# Nanobody substitutions at a surface of the SUV3 helicase

The target was DExH16 (SUV3), a mitochondrial DExH-box ATP-dependent RNA helicase from Arabidopsis thaliana, represented by a sequence that may cover only one domain. The site examined was largely helical, with contributions from strands and loops, and the binder was a nanobody (VHH) of 122 residues.

Target sequence: LVEDILKVTGDDVEVHTYERLSPLVPLKVPVSSVSSIKTGDCLVTFSRKDIYAYKKTIERAGKHLCSVVYGSLPPETRTAQATRFNDETNDFDVLVASDAIGMGLNLNISRIIFSTLQKYDGSETRDLTVSEIKQIAGRAGRFQSKFPIGEVTCLHKEDLPLLHSSLKSPSPILERAGLFPTFDLLS

Starting nanobody: DVQLVESGGGLVQPGGSLRLSCAASGFTFSEYDVGWFRQAPGKEREFIGAISWSGYDTYYAVSEKGRFTISRDNSKNTLYLQMNSLRPEDTAVYYCAAGEYSDTIDFEYDYWGQGTLVTVSS

Predicted complex (target, then binder):
């Protein structure tokens, strides 16, 4: 439907793959300080305790209020949190969430920030898979939205190499046309 | 020497209202999330609602269906629970709790009060 519009600029690339409807930009600078949090950020973490800890930390800085989303929230609450985050008329302009943000919510996210690239899976702490990183990062930006270009980075500089290499890797599960970015994404 | 002390419990008729208070001391109340729980005889402790340290976020158990209102006054180190349209099944001991990183669904509160009894009976 809109897959050909992207070839107008940034054209020195074969950007015209036509699979992803909006660009995803991996940033080279981590978000090391609460002062670098901005409107439209989604900080991703993998425990409910960490969600509320980060929410408190960000709110104590006094510039943003945070909505929260995680899988065990009741459906009505999850929808209300998403609506509040998307609403430009209030101060709840930052999201702190688990990987549940990939599950059917309409969220106007400008930048995904990974608090860590590891998660506890019920038996051990492990690295996120390439597919998990791509699915979470792909939530940033949406064609014909407030944030048509999505950004992604980490809290910690040490995580950037794994993030960047993961985003450049092909995903065999997502080879269907139009579903996922390829090597033609800018770095 | 942390203390949370509930008050305002008592006997009330069905359909009535009651306001509970929880006075906090021994810690920086304004830095803690706080909530209300209750436990009826023979039943497990039940989450009622919580309010964030800043007061901007409130959370309620679905079972309360808008009858209860939680609020806080950080200048008085006090948490409140306004209960309206009370029913006999609201009879329980009501507890306040405070936590630095409280989860609205889980029991990760660091401090608990001794409780105040609410009895709803004709």
């Amino acid at each position: 439907l809109v897959e050909d519009i992207l070839k107008v600029t940034g054209d020195d690339v074969e950007v015209h793959t036509y699979e992803r409807l909006s660009p995803l930009v991996p940033l080279k600078v981590p978000v090391s300080s609460v002062s670098s949090i901005k409107t439209g950020d989604c900080l991703v973490t993998f425990s409910r305790k960490d969600i509320y800890a980060y929410k408190k930390t960000i709110e104590r800085a006094g510039k943003h209020l945070c909505s929260v989303v995680y899988g065990s929230l009741p459906p009505e609450t999850r929808t209300a949190q998403a609506t509040r985050f998307n609403d430009e008329t209030n101060d709840f302009d930052v999201l702190v969430a688990s990987d549940a943000i990939g599950m059917g919510l309409n969220l106007n996210i400008s930048r995904i920030i990974f608090s860590t690239l590891q998660k506890y899976d019920g038996s051990e702490t492990r690295d996120l898979t390439v597919s998990e990183i791509k699915q979470i990062a792909g939530r940033a930006g949406r064609f014909q939205s407030k944030f048509p270009i999505g950004e992604v980075t980490c809290l910690h500089k040490e995580d950037l190499p794994l993030l960047h290499s993961s985003l450049k890797s092909p995903s065999p599960i997502l080879e269907r046309a139009g579903l996922f970015p390829t090597f033609d994404l800018l770095s | 020497d942390v203390q949370l002390v509930e008050s305002g419990g008592g006997l009330v008729q069905p359909g009535g209202s009651l306001r509970l208070s929880c006075a906090a001391s021994g810690f920086t109340f304004s830095e803690y999330d706080v909530g209300w729980f209750r436990q009826a005889p023979g039943k497990e402790r039940e989450f009622i609602g919580a309010i964030s340290w800043s007061g901007y976020d409130t959370y309620y158990a679905v079972s309360e269906k808008g009858r209860f209102t939680i609020s806080r006054d950080n200048s008085k180190n006090t948490l409140y629970l306004q209960m309206n349209s009370l029913r006999p099944e609201d009879t329980a001991v009501y507890y306040c709790a405070a936590g630095e990183y409280s989860d609205t669904i889980d029991f990760e509160y660091d401090y608990w009060g001794q409780g105040t009894l609410v009895t709803v009976s004709s």

On the target, helices supplied R48, Y52, A53, K55, K56, E59, R60, E76, T77, Q81 and R84 to the site. Strands supplied L65 and V68, and loops supplied Y70, S72, L73, P74 and F92. Numbering ran sequentially along each chain and followed no antibody scheme.

All structures were modeled, and every statement about binding was a prediction drawn from those models, with nothing measured. Each variant was made by substituting nanobody residues in the working design, the best design up to that point. The starting nanobody could not be placed on the target with confidence.

## 1. T104→W/I105→L

The first variant put a large indole at position 104 of CDR3, the third complementarity-determining loop, and moved the side-chain branch at position 105. Neither original residue had a known partner on the target. The modeled complex suggested that T104→W/I105→L left binding as poor as before. The pose remained uncertain, so the added aromatic surface was apparently not enough to anchor the loop, and the starting sequence was retained.

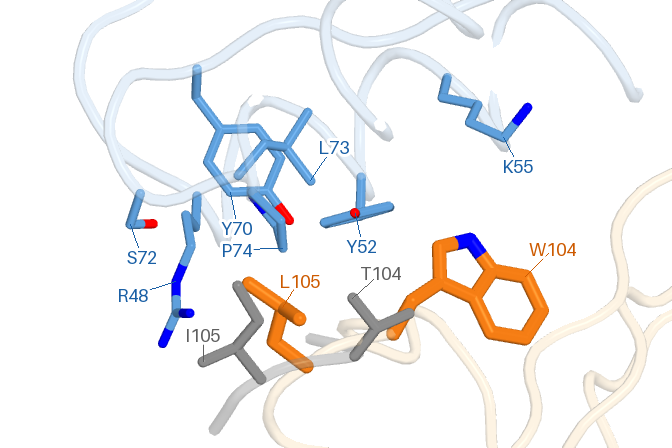
T104→W/I105→L is shown near target R48, Y52, Y70 and P74, with old side chains in gray, new ones in orange and target residues in blue. Only one of the repeated predictions is pictured each time, with dashes for its possible hydrogen bonds; some don't hold up in repeat predictions, and the text doesn't count them.

## 2. S102→P/I105→L

The same leucine was next paired with a proline in place of CDR3 S102, another residue without assignable contacts. The S102→P/I105→L variant brought neither gain nor loss in predicted binding. Proline restricts the backbone, but no reliable placement emerged, and the pair was set aside.

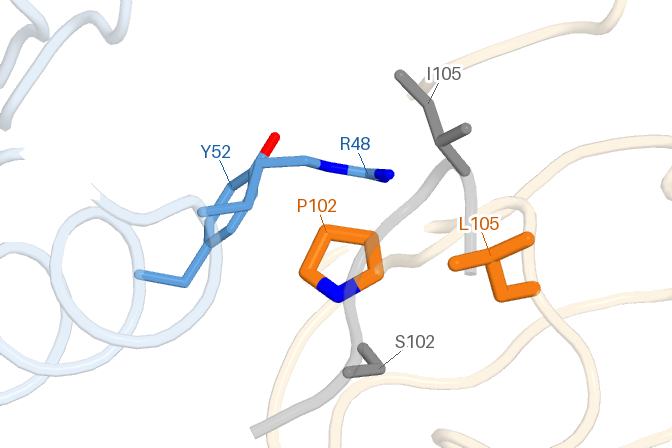
S102→P/I105→L is shown beside target R48 and Y52, with the old binder superimposed on the new pose.

## 3. W53→Q/D103→L

Here a polar amide replaced the indole of W53 in CDR2, and leucine replaced the acidic D103 in CDR3. The contacts of both old residues were undetermined. The change was predicted to be neutral for binding and was not kept. Because both designs lacked a dependable pose, the tie said little about whether either residue would matter in a formed interface.

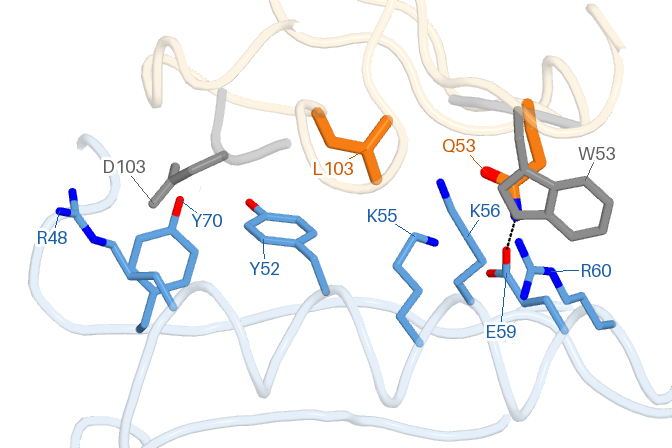
W53→Q/D103→L is shown with target R48, Y52, K56, E59 and R60.

## 4. I105→M

CDR3 I105, still without a defined partner, was exchanged for the unbranched and more flexible methionine. Predicted affinity stayed flat for I105→M. The nanobody again found no convincing position, and the working design remained the starting sequence.

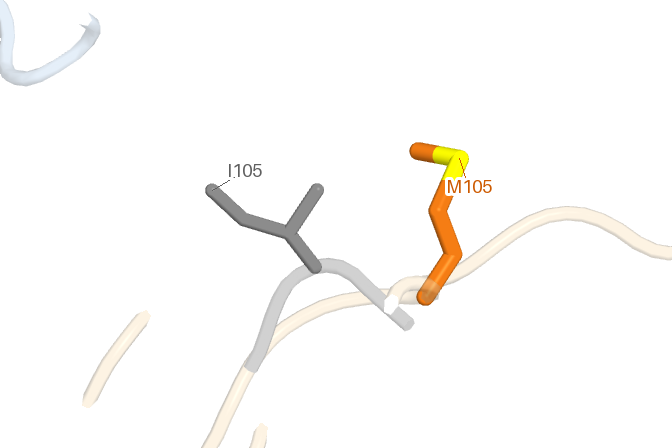
I105→M is shown with the old binder superimposed on the new pose and no target residue near enough to draw.

## 5. T104→Y/I105→L

This variant combined leucine at 105 with tyrosine at 104, which kept a hydroxyl group while adding a ring. What the old threonine and isoleucine touched was unknown. The predicted interaction with the target was unaffected, remaining poor and without a settled pose. The variant nevertheless became the working design, so Y104 and L105 were carried forward with no evident advantage.

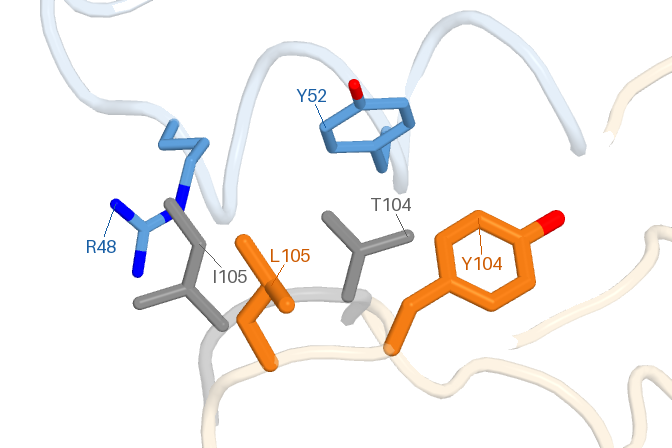
T104→Y/I105→L is shown near target R48 and Y52, with the old binder overlaid on the new pose.

## 6. Y104→T/L105→Y

The tyrosine was then shifted one place along CDR3, restoring threonine at 104 and displacing leucine at 105. Neither outgoing residue had established contacts. With Y104→T/L105→Y in place, the target was predicted to be engaged just as poorly as by the working design. The models were too uncertain to distinguish the two ring positions, and the binder kept Y104 and L105.

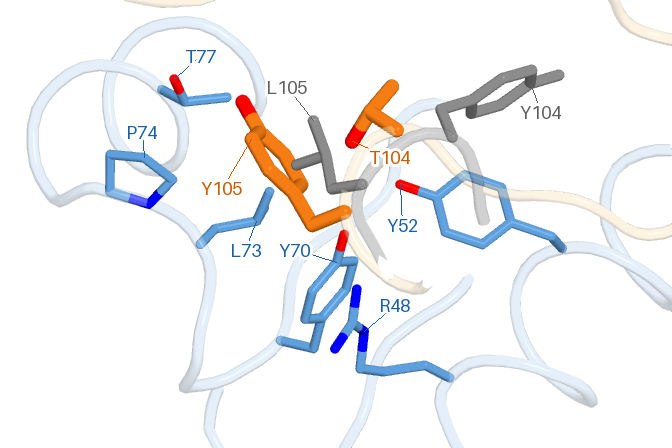
Y104→T/L105→Y is shown among target Y52, Y70, L73, P74 and T77, with the old binder overlaid on the new pose.

## 7. Y59→W/S102→N/Y109→S/Y111→S

These substitutions enlarged an aromatic residue in CDR2, introduced an amide in CDR3 and reduced two CDR3 tyrosines to serine. None of the old residues could be assigned a target partner. The modeled complex suggested that the combination tightened binding slightly, and it became the working design. The pose was still unreliable, so contacts could not explain the gain, and this comparison singled out no one substitution.

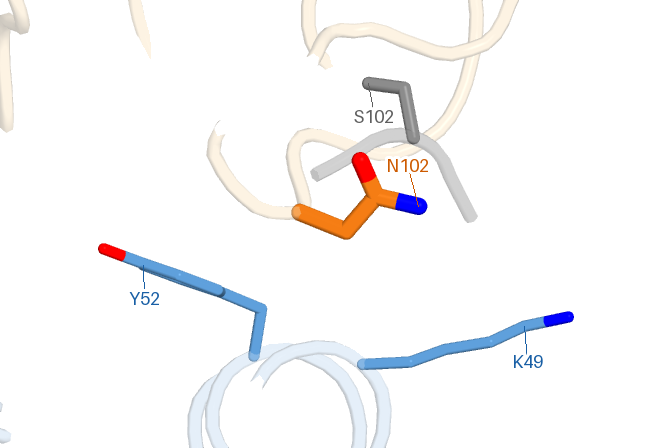
S102→N is shown near target K49 and Y52, with the old binder superimposed on the new pose.

## 8. E31→D/D103→W/Y104→E

The acidic side chain at CDR1 position 31 was shortened, while the order of acidic and aromatic residues at CDR3 positions 103 and 104 was reversed. The earlier contacts at these positions were unresolved. The E31→D/D103→W/Y104→E variant was predicted to bind worse and was dropped. The loop may have preferred its acid at 103 and its ring at 104, although the uncertain pose and the accompanying CDR1 substitution left this tentative.

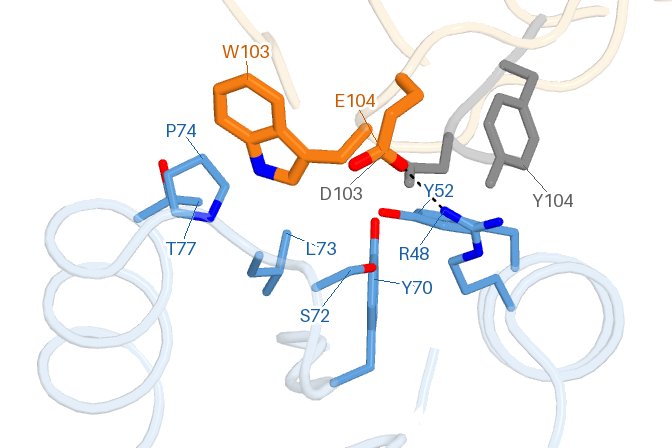
D103→W/Y104→E is shown with target R48, Y52, Y70, L73 and P74.

## 9. N102→S

CDR3 N102, whose surroundings were undefined, was returned to the original serine. The N102→S change hurt predicted binding, and asparagine was retained. This indicated that the amide was preferable in this particular background, but neither model was secure enough to show why.

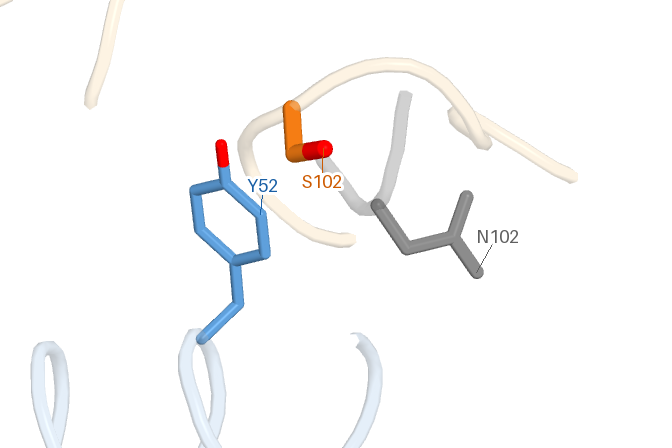
N102→S is shown beside target Y52, with the old binder overlaid on the new pose.

## 10. Y56→H/N102→S/L105→F/S111→Y

The same reversion was combined with histidine at CDR2 position 56 and, in CDR3, phenylalanine at 105 and a restored tyrosine at 111. None of the outgoing residues had a reliably modeled contact. Predicted affinity rose sharply, and the variant became the working design.

An interface could now be described. Binder H56 lay against target L65, and binder F105 rested on target R48 and S72. Binder S102 only grazed target Y52, while binder Y111 made no lasting contact. Packing by both loops plausibly helped to fix the orientation, but no substitution could be credited alone. Serine at 102 had been unfavorable by itself, so its cost was either outweighed or dependent on the surrounding sequence.

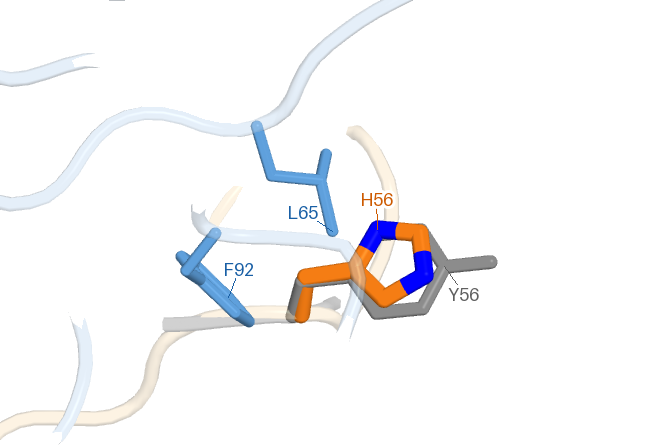
Y56→H is shown with target L65 and F92.

## 11. S102→P/Y104→F

Proline replaced binder S102, which had brushed target Y52, and the hydroxyl was removed from binder Y104, which had packed against target L73, P74 and T77. The predicted interaction was essentially unaffected, and the working design stood.

The pose shifted, bringing binder P102 against target Y52 and leaving binder F104 without a stable partner. Binder E31 exchanged a backbone hydrogen bond to target R60 for one to target K56 and formed a salt bridge with R60. Target K56 meanwhile lost its salt bridge with binder D33 and its backbone hydrogen bond with binder E100. These gains and losses may have roughly canceled.

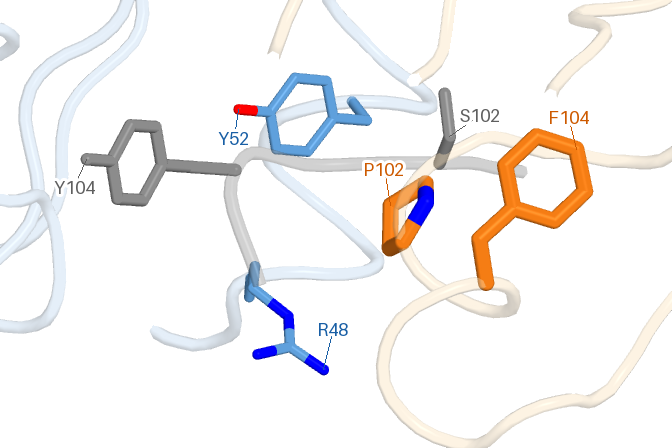
S102→P/Y104→F is shown near target R48 and Y52, with the old binder superimposed on the new pose.

## 12. F105→L/S109→Y

In CDR3, F105 had lain against target R48 and S72, whereas S109 had made no persistent contact. With F105→L/S109→Y in place, the target was predicted to be engaged less well than by the working design, and the pair was rejected.

Binder L105 touched target Y70 instead, and binder Y109 found no steady partner. Binder Y104 lost its packing against target P74, although binder E31 gained a backbone hydrogen bond to target K56. Looser CDR3 packing was a possible cause, but the effect of the leucine could not be separated from an indirect effect of the tyrosine at 109.

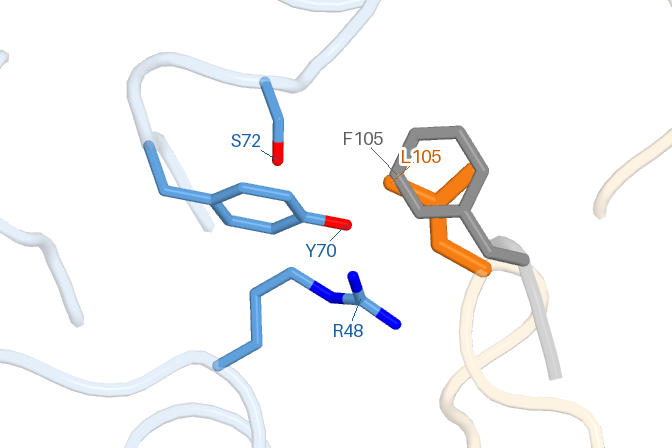
F105→L is shown with target R48, Y70 and S72.

## 13. Y104→F/F105→L

This variant placed phenylalanine at 104 and leucine at 105. Binder Y104 had contacted target L73, P74 and T77, and binder F105 had contacted target R48 and S72. The modeled complex suggested that Y104→F/F105→L tightened binding, and it became the working design.

Binder F104 now packed among target Y52, V68, L73 and Q81 and made a backbone hydrogen bond to Y52. Binder L105 fitted against target R48, Y70, S72 and P74. Target K56 gained a backbone hydrogen bond with binder E31 and lost its salt bridge with binder D33. Without its hydroxyl, the ring probably suited this largely nonpolar patch, and a smaller neighbor may have let it settle there. Each substitution had appeared with another partner without a gain, suggesting that the fit depended on the combination.

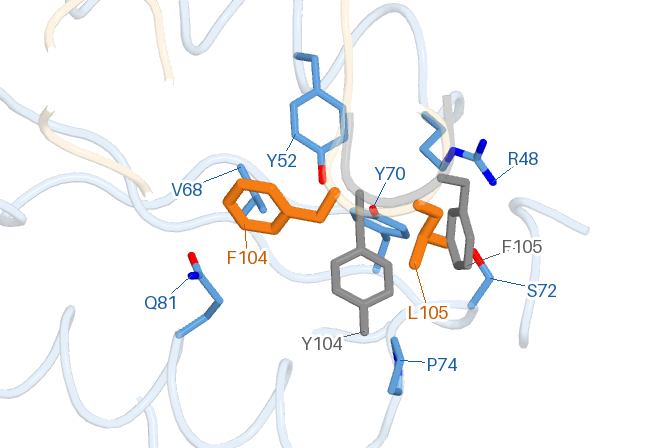
Y104→F/F105→L is shown among target R48, Y52, V68, Y70, S72, P74 and Q81.

## 14. H56→R

CDR2 H56, which had rested on target L65, was replaced by the longer, positively charged arginine. The H56→R variant was predicted to bind slightly worse and was dropped.

Binder R56 kept the contact with target L65, reached target F92 and formed a salt bridge with target D91. Binder D57 and Y101 gained packing against target F92 and A53, respectively, while binder L105 lost target P74. The contacts did not readily explain the decline, although the loss at CDR3 or the cost of desolvating arginine might have offset the additions.

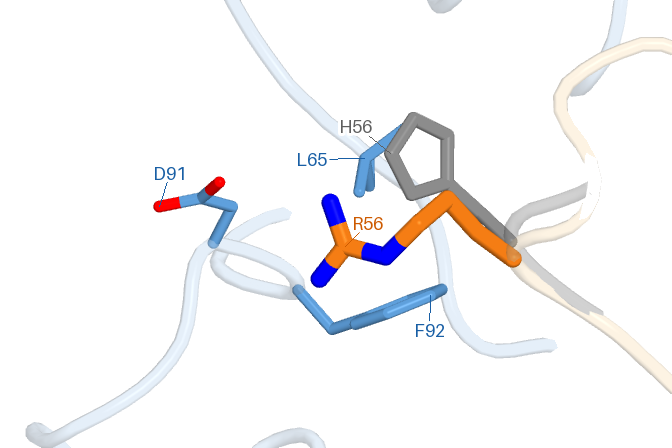
H56→R is shown with target L65, D91 and F92.

## The resulting design and the preferences of the site

The best design was variant 13, which differed from the start by Y56→H/Y59→W/T104→F/I105→L/Y109→S. It was predicted to bind far better than the starting nanobody, although its interface was modeled with only moderate confidence.

Final nanobody: DVQLVESGGGLVQPGGSLRLSCAASGFTFSEYDVGWFRQAPGKEREFIGAISWSGHDTWYAVSEKGRFTISRDNSKNTLYLQMNSLRPEDTAVYYCAAGEYSDFLDFESDYWGQGTLVTVSS

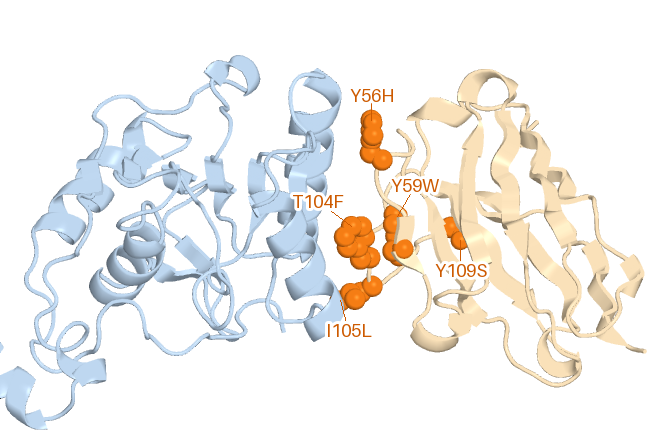
The whole final complex is shown with the target in pale blue, the binder in pale orange and the side chains that differ from the start as orange spheres.

The predictions favored a hydrophobic pair in CDR3, with phenylalanine at 104 against target Y52, V68, L73 and Q81, and leucine at 105 against target R48, Y70, S72 and P74. In CDR2, W53 spread its ring over target K56, E59 and R60, and the compact H56 covered target L65. Binder W59 and S109 were retained without evidence of a direct role.

Around this packing, the favored design offered complementary charge through residues present from the start. Binder D103 paired with target R48 and lay against target Y52, binder D57 paired with target K55 and R84 despite the nearby like charge of target E59, and framework K65 of the binder paired with target E76. Binder E31 and E100 made backbone hydrogen bonds to target K56.

The predictions weighed mildly against arginine at binder position 56 and more plainly against the combinations E31→D/D103→W/Y104→E and F105→L/S109→Y, while added bulk at 104 was not sufficient in the starting background. Overall, they favored a binder with acidic side chains facing the basic helical residues, rings at 53 and 56, and phenylalanine and leucine together at 104 and 105.